User: A tyrosine, accompanied by two tryptophans, marks this site on a bacterial protein with a cyclophilin-like fold.

The target sequence is: MPDTVRLSIDYQTFEIALYDNATTRAMCAALPQTIAMTRWGGEYYGSFSTRIAVDSDRRSDFQPGEVALWPAGNAFCIFFGPTPVSTGETPRMASPGVAIGKIAGDIEALHEMDDDIVATLSK

The starting nanobody is: DVQLQASGGGSVQAGGSLRLSCVASQNLDDAYDVGWYRQVPGSQRERVALILLGYASYAGSVEGRFTISRDNAKNSIYLQMNNLKPEDSAVYYCRAKFVNIYWGQGTQVTVSS

Folding the sequences together gives this model.
Amino acid sequence: MPDTVRLSIDYQTFEIALYDNATTRAMCAALPQTIAMTRWGGEYYGSFSTRIAVDSDRRSDFQPGEVALWPAGNAFCIFFGPTPVSTGETPRMASPGVAIGKIAGDIEALHEMDDDIVATLSK
Amino acid sequence: DVQLQASGGGSVQAGGSLRLSCVASQNLDDAYDVGWYRQVPGSQRERVALILLGYASYAGSVEGRFTISRDNAKNSIYLQMNNLKPEDSAVYYCRAKFVNIYWGQGTQVTVSS
Repeated sequence: MPDTVRLSIDYQTFEIALYDNATTRAMCAALPQTIAMTRWGGEYYGSFSTRIAVDSDRRSDFQPGEVALWPAGNAFCIFFGPTPVSTGETPRMASPGVAIGKIAGDIEALHEMDDDIVATLSK
Repeated sequence: DVQLQASGGGSVQAGGSLRLSCVASQNLDDAYDVGWYRQVPGSQRERVALILLGYASYAGSVEGRFTISRDNAKNSIYLQMNNLKPEDSAVYYCRAKFVNIYWGQGTQVTVSS
């Protein structure tokens, strides 16, 4: 399993530093993935094309720049700000999910992107 | 294969109201998000409203004036549009996201001043 994966959106490229769990290993085995994503406040979400195994370690609160699996939608999630279910300034997932990793570096470009985007995850 | 049938468009004067409807050919319980988009000729289709797991969100230009809802018993998605402005004139499309994304055929809304 690689330490990082590439996330590409339009002309932007991001590096994601991966956590090590059953979900990240399953996701890496399914790459590359092209995901149609929808913006939801400070989050983008979109379903993987194949079922991704769900690790037992789940949480609802995330940090800006974190990415995660949302099991209910089999969805890849990118957090960059508060979502409609957040109770404060930090991202909150709609229901508990599995942390996948964190984007290294600047994420401000995510705030300027469209309501619907196409993202590519690759090794 | 899911089919979405949009209706309820028409012509109204500024300040008027319309209610758009979208009927799905299969059970909407399986759709985790539903939404309404609009498009003016020559422009990109833009999102107007979205429901994700019961949480509604709106484009800033329509917030406070439009309400999205769904009625699973009728396999329907609605958009109540109040205090309509000429800038709201567009073809409106419903969308539902299951495993795949499905679009309705669109319904024309024309708001005259």

How should I read the changes made to the nanobody?

Reply: Each variant is compared with the running best, and residues are numbered sequentially along each chain, not by an antibody scheme. All structures and outcomes are computed, not measured.

User: Leu53 in CDR2 rests against the target's Trp70. What does Leu53Tyr do?

Reply: The modelled interface deteriorates. No reliable binding pose emerges, perhaps because tyrosine is too bulky here.

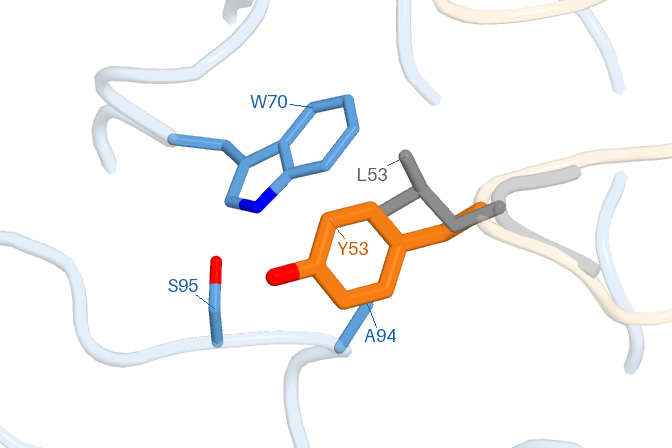
Leu53Tyr near target Trp70, Ala94 and Ser95, with the old side chain gray, the new one orange and target residues blue. Only one of the repeated predictions is pictured each time, with dashes for its possible hydrogen bonds; the text follows the consensus of the predictions, so the two can differ.

User: Also in CDR2, Leu50 touches target Thr38, while Ser57 has no stable contact. What about Leu50Tyr with Ser57Trp?

Reply: The modelled interface deteriorates sharply, leaving the pose uncertain. Either larger ring could crowd the site.

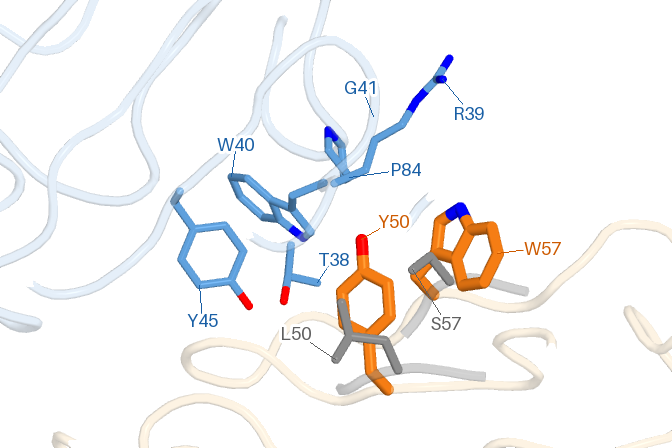
Leu50Tyr and Ser57Trp with target Thr38, Trp40, Tyr45 and Pro84.

User: Leu52 in CDR2 lies against target Trp40 and Tyr45; Val99 in CDR3 has no lasting contact. And Leu52Phe with Val99Ala?

Reply: Together they improve the modelled interface greatly and become the running best. Phe52 keeps both partners and reaches target Trp70, while Ala99 grazes target Ser47. The binder's Leu53, Tyr55 and Lys97 gain contacts, though its Tyr32 loses a hydrogen bond to Ser47. A flat ring plausibly suits this aromatic cluster, but neither change is tested alone.

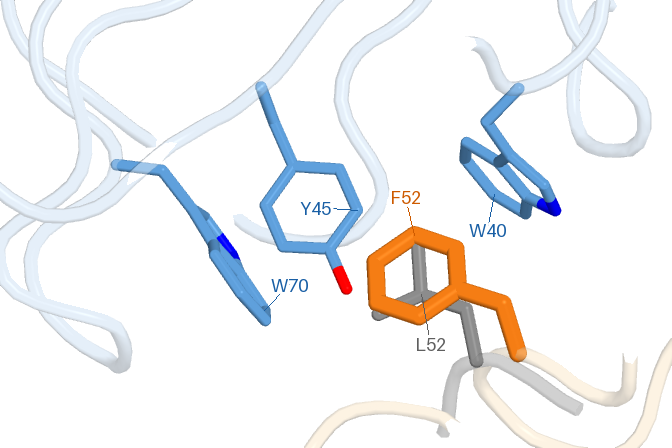
Leu52Phe among target Trp40, Tyr45 and Trp70.

User: Phe52 now meets that cluster, and Leu53 touches both target tryptophans. What follows from Phe52Asn with Leu53Gly?

Reply: A large deterioration of the modelled interface, with no dependable pose. The pair probably strips away too much hydrophobic surface.

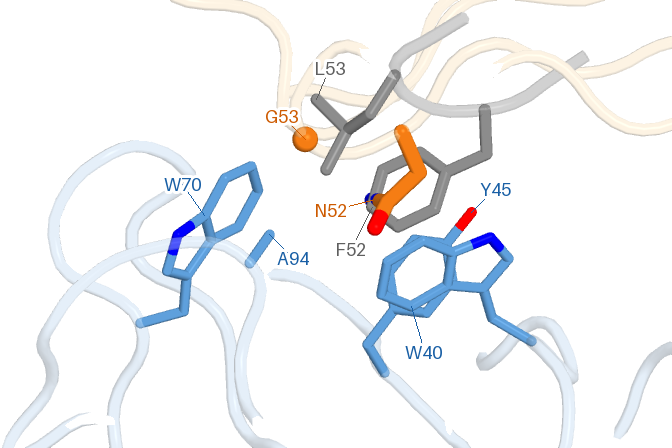
Phe52Asn and Leu53Gly beside target Trp40, Tyr45 and Trp70.

User: Lys97 in CDR3 hydrogen-bonds to target Thr38 and the backbones of Ala36 and Tyr45, and also leans on Tyr45. How does Lys97Arg fare?

Reply: The modelled interface improves, so this is the new running best. Arg97 keeps the Ala36 and Thr38 bonds but leaves Tyr45. The binder's Asp33 now packs against Tyr45 and its Tyr32 regains Ser47, while its Leu53 loses Trp40. Arginine's broad guanidinium group may offer better hydrogen-bond geometry.

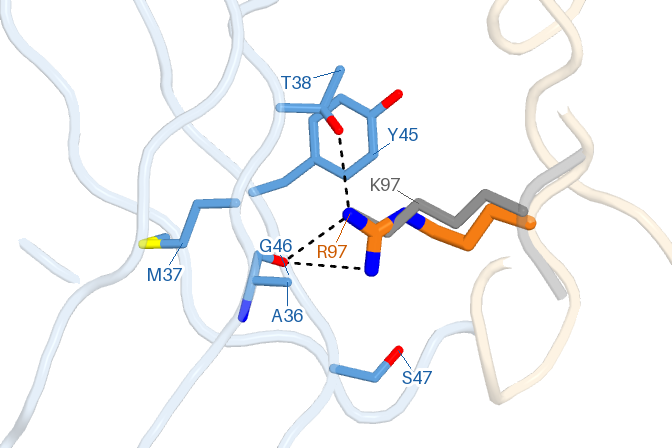
Lys97Arg near target Ala36, Thr38 and Tyr45.

User: With Arg97 bonded to the target's Ala36 and Thr38, what does Arg97Leu do?

Reply: The modelled interface deteriorates badly. Leu97 only brushes target Tyr45 and Ser47, and the binder's Tyr32 and Asp33 lose contacts too. Leucine's side chain cannot donate hydrogen bonds, which this spot seems to need.

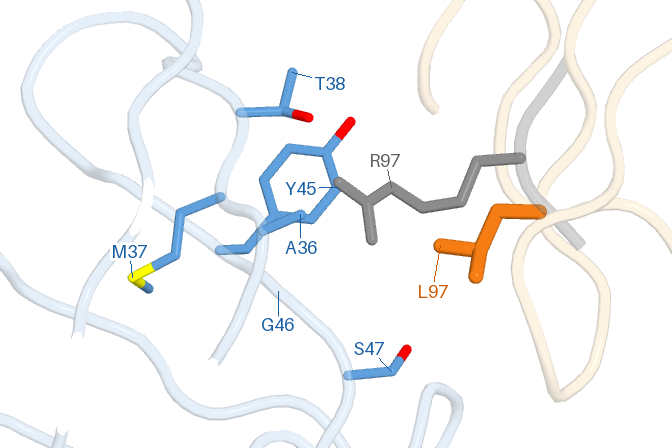
Arg97Leu near target Ala36, Thr38, Tyr45 and Ser47.

User: Asp33 in CDR1 hydrogen-bonds to target Tyr45 and packs against it. What about Asp33Val?

Reply: Here the modelled interface deteriorates steeply, and no convincing pose forms. Valine presumably leaves the tyrosine hydroxyl without its partner.

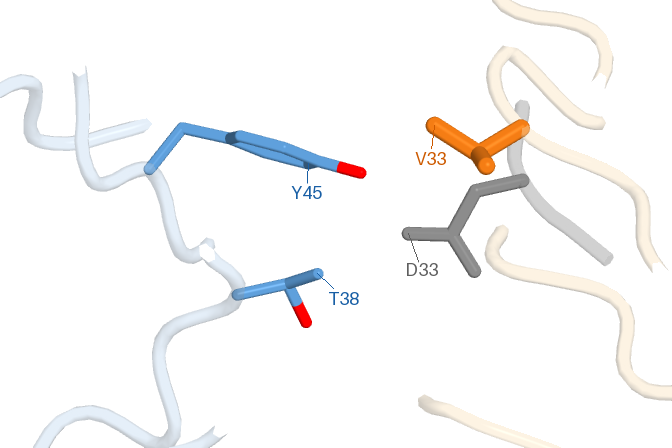
Asp33Val beside target Thr38 and Tyr45.

User: And Asp33Thr, at the same contact with target Tyr45?

Reply: The modelled interface deteriorates, though less severely. Thr33 keeps the hydrogen bond but not the packing, and the binder's Arg97 loses target Thr38. Aspartate's charge may help position that arginine.

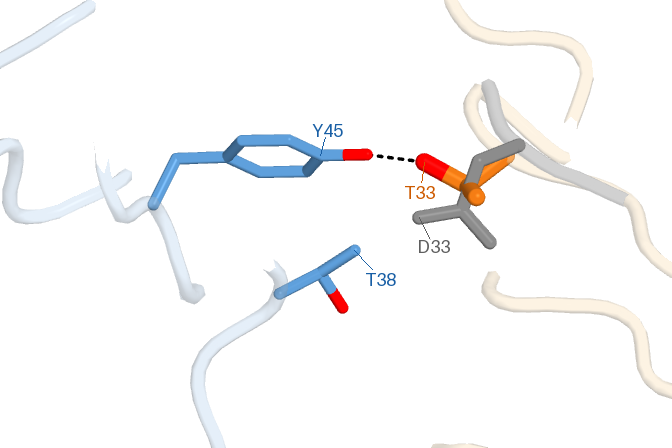
Asp33Thr beside target Thr38 and Tyr45.

User: What if Asp33Gln replaces that partner of Tyr45?

Reply: The modelled interface deteriorates greatly. Gln33 hydrogen-bonds to target Tyr45 and Thr38 and packs against the latter, so its contacts don't explain the loss. Length or charge may matter.

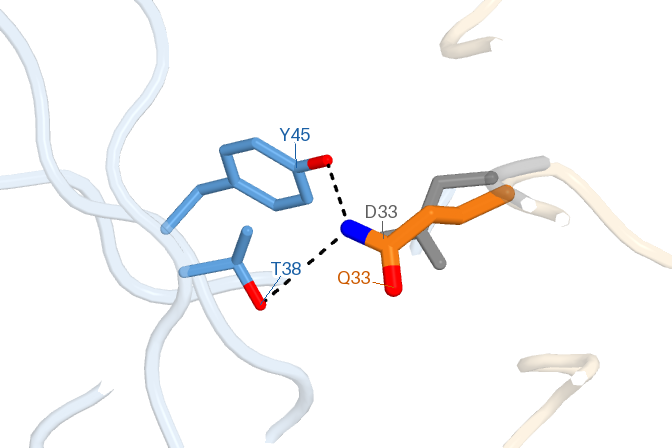
Asp33Gln beside target Thr38 and Tyr45.

User: How about Asp33Pro, again facing Tyr45?

Reply: Deterioration of the modelled interface is large, and the pose is unresolved. Proline lacks a polar side chain and may also distort the loop.

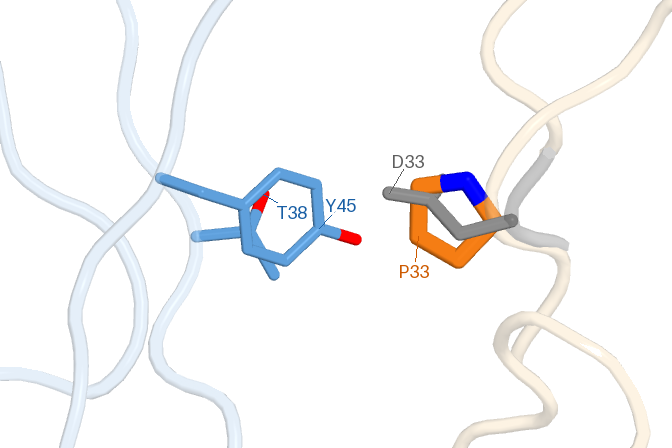
Asp33Pro beside target Thr38 and Tyr45.

User: Arg95 in CDR3 hydrogen-bonds to target Thr38 and forms a salt bridge with target Asp116. What happens with Arg95Asp?

Reply: The modelled interface deteriorates heavily. Asp95 holds no steady contact, and the binder's Arg97 loses its bond to target Ala36. A short acid probably cannot reach Thr38 and is repelled by Asp116.

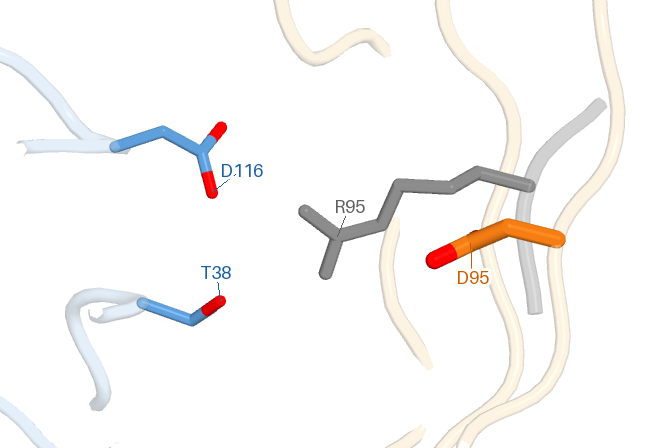
Arg95Asp with target Thr38 and Asp116.

User: Tyr55 in CDR2 sits against target Trp40, Pro84 and Val85. What does Tyr55Phe do?

Reply: The modelled interface is essentially unchanged, and the running best keeps tyrosine. Phe55 touches the same residues, suggesting the hydroxyl adds little.

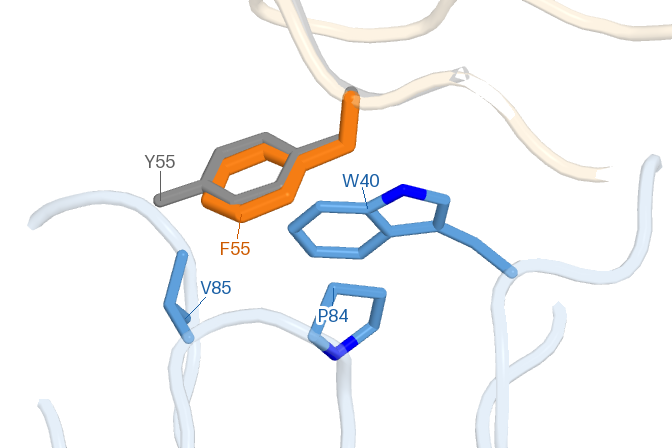
Tyr55Phe against target Trp40, Pro84 and Val85.

User: Phe52 contacts the target's aromatic cluster, and Arg95 its Thr38 and Asp116. What about Phe52Trp with Arg95Tyr?

Reply: With both, the modelled interface deteriorates drastically and has no trustworthy pose. Tryptophan may overfill the cluster and tyrosine cannot form the salt bridge, but their effects can't be separated.

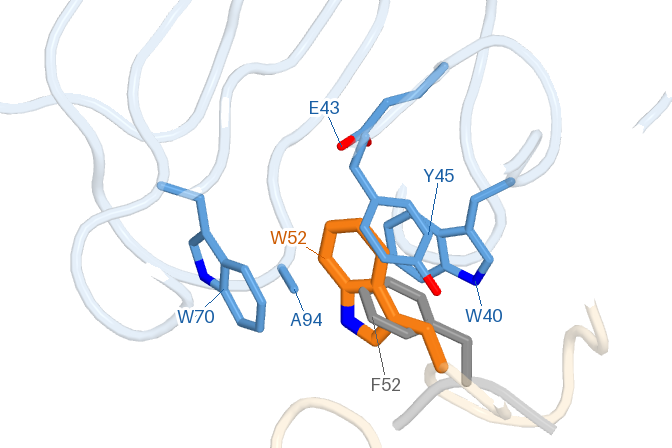
Phe52Trp near target Trp40, Glu43, Tyr45 and Trp70.

User: Asp33 bonds to target Tyr45, and Ile101 in CDR3 just skims target Ala36. How do Asp33Ala and Ile101Thr fare together?

Reply: The modelled interface deteriorates markedly, without a settled pose. Losing aspartate would fit the earlier pattern, though Thr101 may contribute.

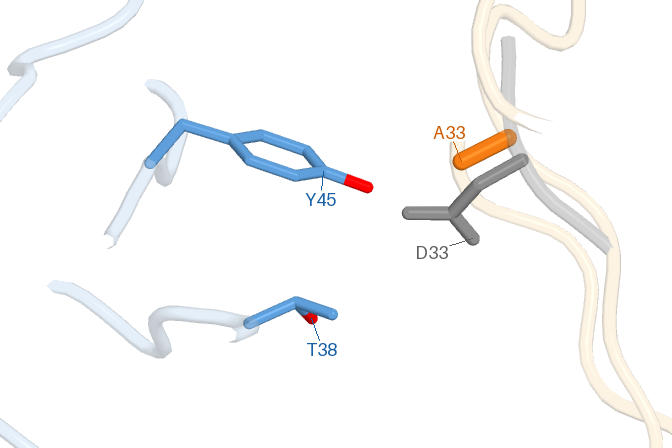
Asp33Ala beside target Thr38 and Tyr45.

User: Gly54 in CDR2 makes no consistent target contact. What does Gly54Ile do?

Reply: It improves the modelled interface and joins the running best. Ile54 makes no consistent contact either, so the effect is probably indirect, perhaps through loop shape. The binder's Phe52 reaches target Ala94, and its framework Arg47 shifts its salt bridge from target Asp115 to Asp116 while gaining a bond to the Asp115 backbone.

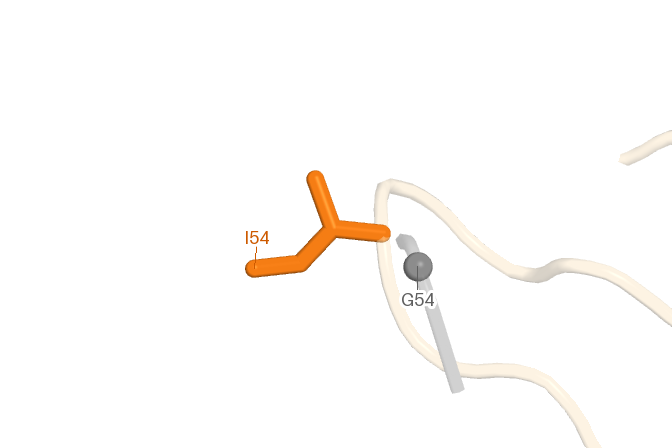
Gly54Ile, with no target residue close enough to draw.

User: Tyr32 in CDR1 packs against target Tyr45, Trp70 and Gly73, and hydrogen-bonds to Ser47. And Tyr32Gly?

Reply: The modelled interface suffers a large deterioration. Gly32 scarcely meets target Tyr45, the binder's Asp33 loses its packing there, and its Phe52 loses target Ala94. The ring likely fills a hollow and steadies its neighbours.

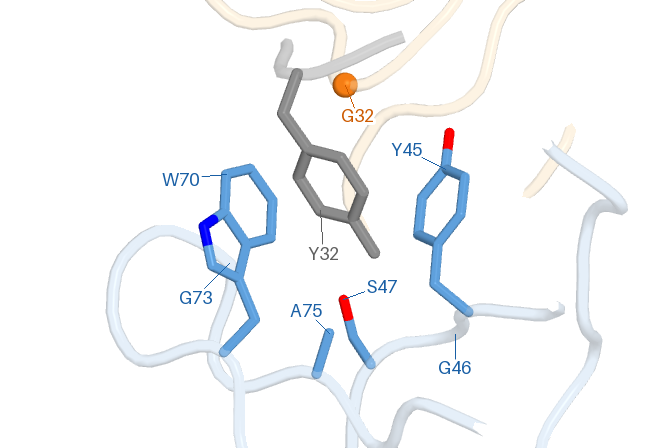
Tyr32Gly near target Tyr45, Ser47, Trp70 and Gly73.

User: Which design is best overall?

Reply: The one carrying Leu52Phe, Gly54Ile, Lys97Arg and Val99Ala. Its modelled interface is confidently predicted and greatly improved over the start.

Its sequence is: DVQLQASGGGSVQAGGSLRLSCVASQNLDDAYDVGWYRQVPGSQRERVALIFLIYASYAGSVEGRFTISRDNAKNSIYLQMNNLKPEDSAVYYCRARFANIYWGQGTQVTVSS

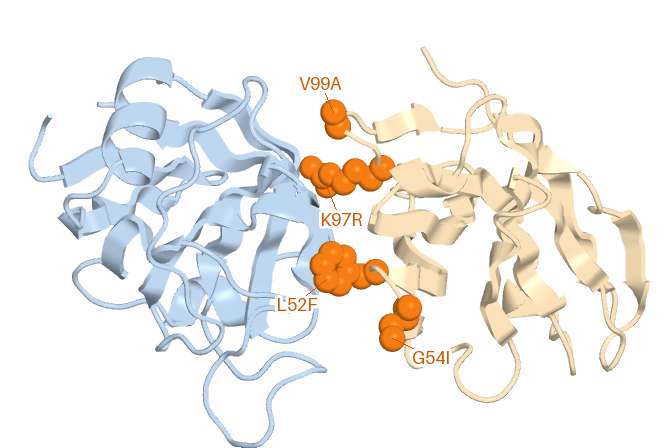
The final complex, target pale blue and binder pale orange, with changed side chains as orange spheres.

User: So what does this target want from a binder?

Reply: The predictions favor ring-rich packing over the target's Trp40, Tyr45 and Trp70. The binder supplies Tyr32, Phe52, Leu53 and either tyrosine or phenylalanine at 55, with Asp33 preferred over every replacement tried as the partner for Tyr45.

Along the target's polar edge, they favor long, positive hydrogen-bond donors: binder Arg97 for Ala36 and Thr38, and Arg95 for Thr38 and Asp116. Framework Tyr37 and Arg47 also engage Asp116, though neither is varied. Isoleucine beats glycine at binder position 54 without steadily touching the target.

The predictions disfavor removing the binder's Tyr32 ring, an acid at 95, leucine at 97 and tyrosine at 53. Bulkier rings at 50, 52 and 57 are suspect too, but appear only alongside other changes.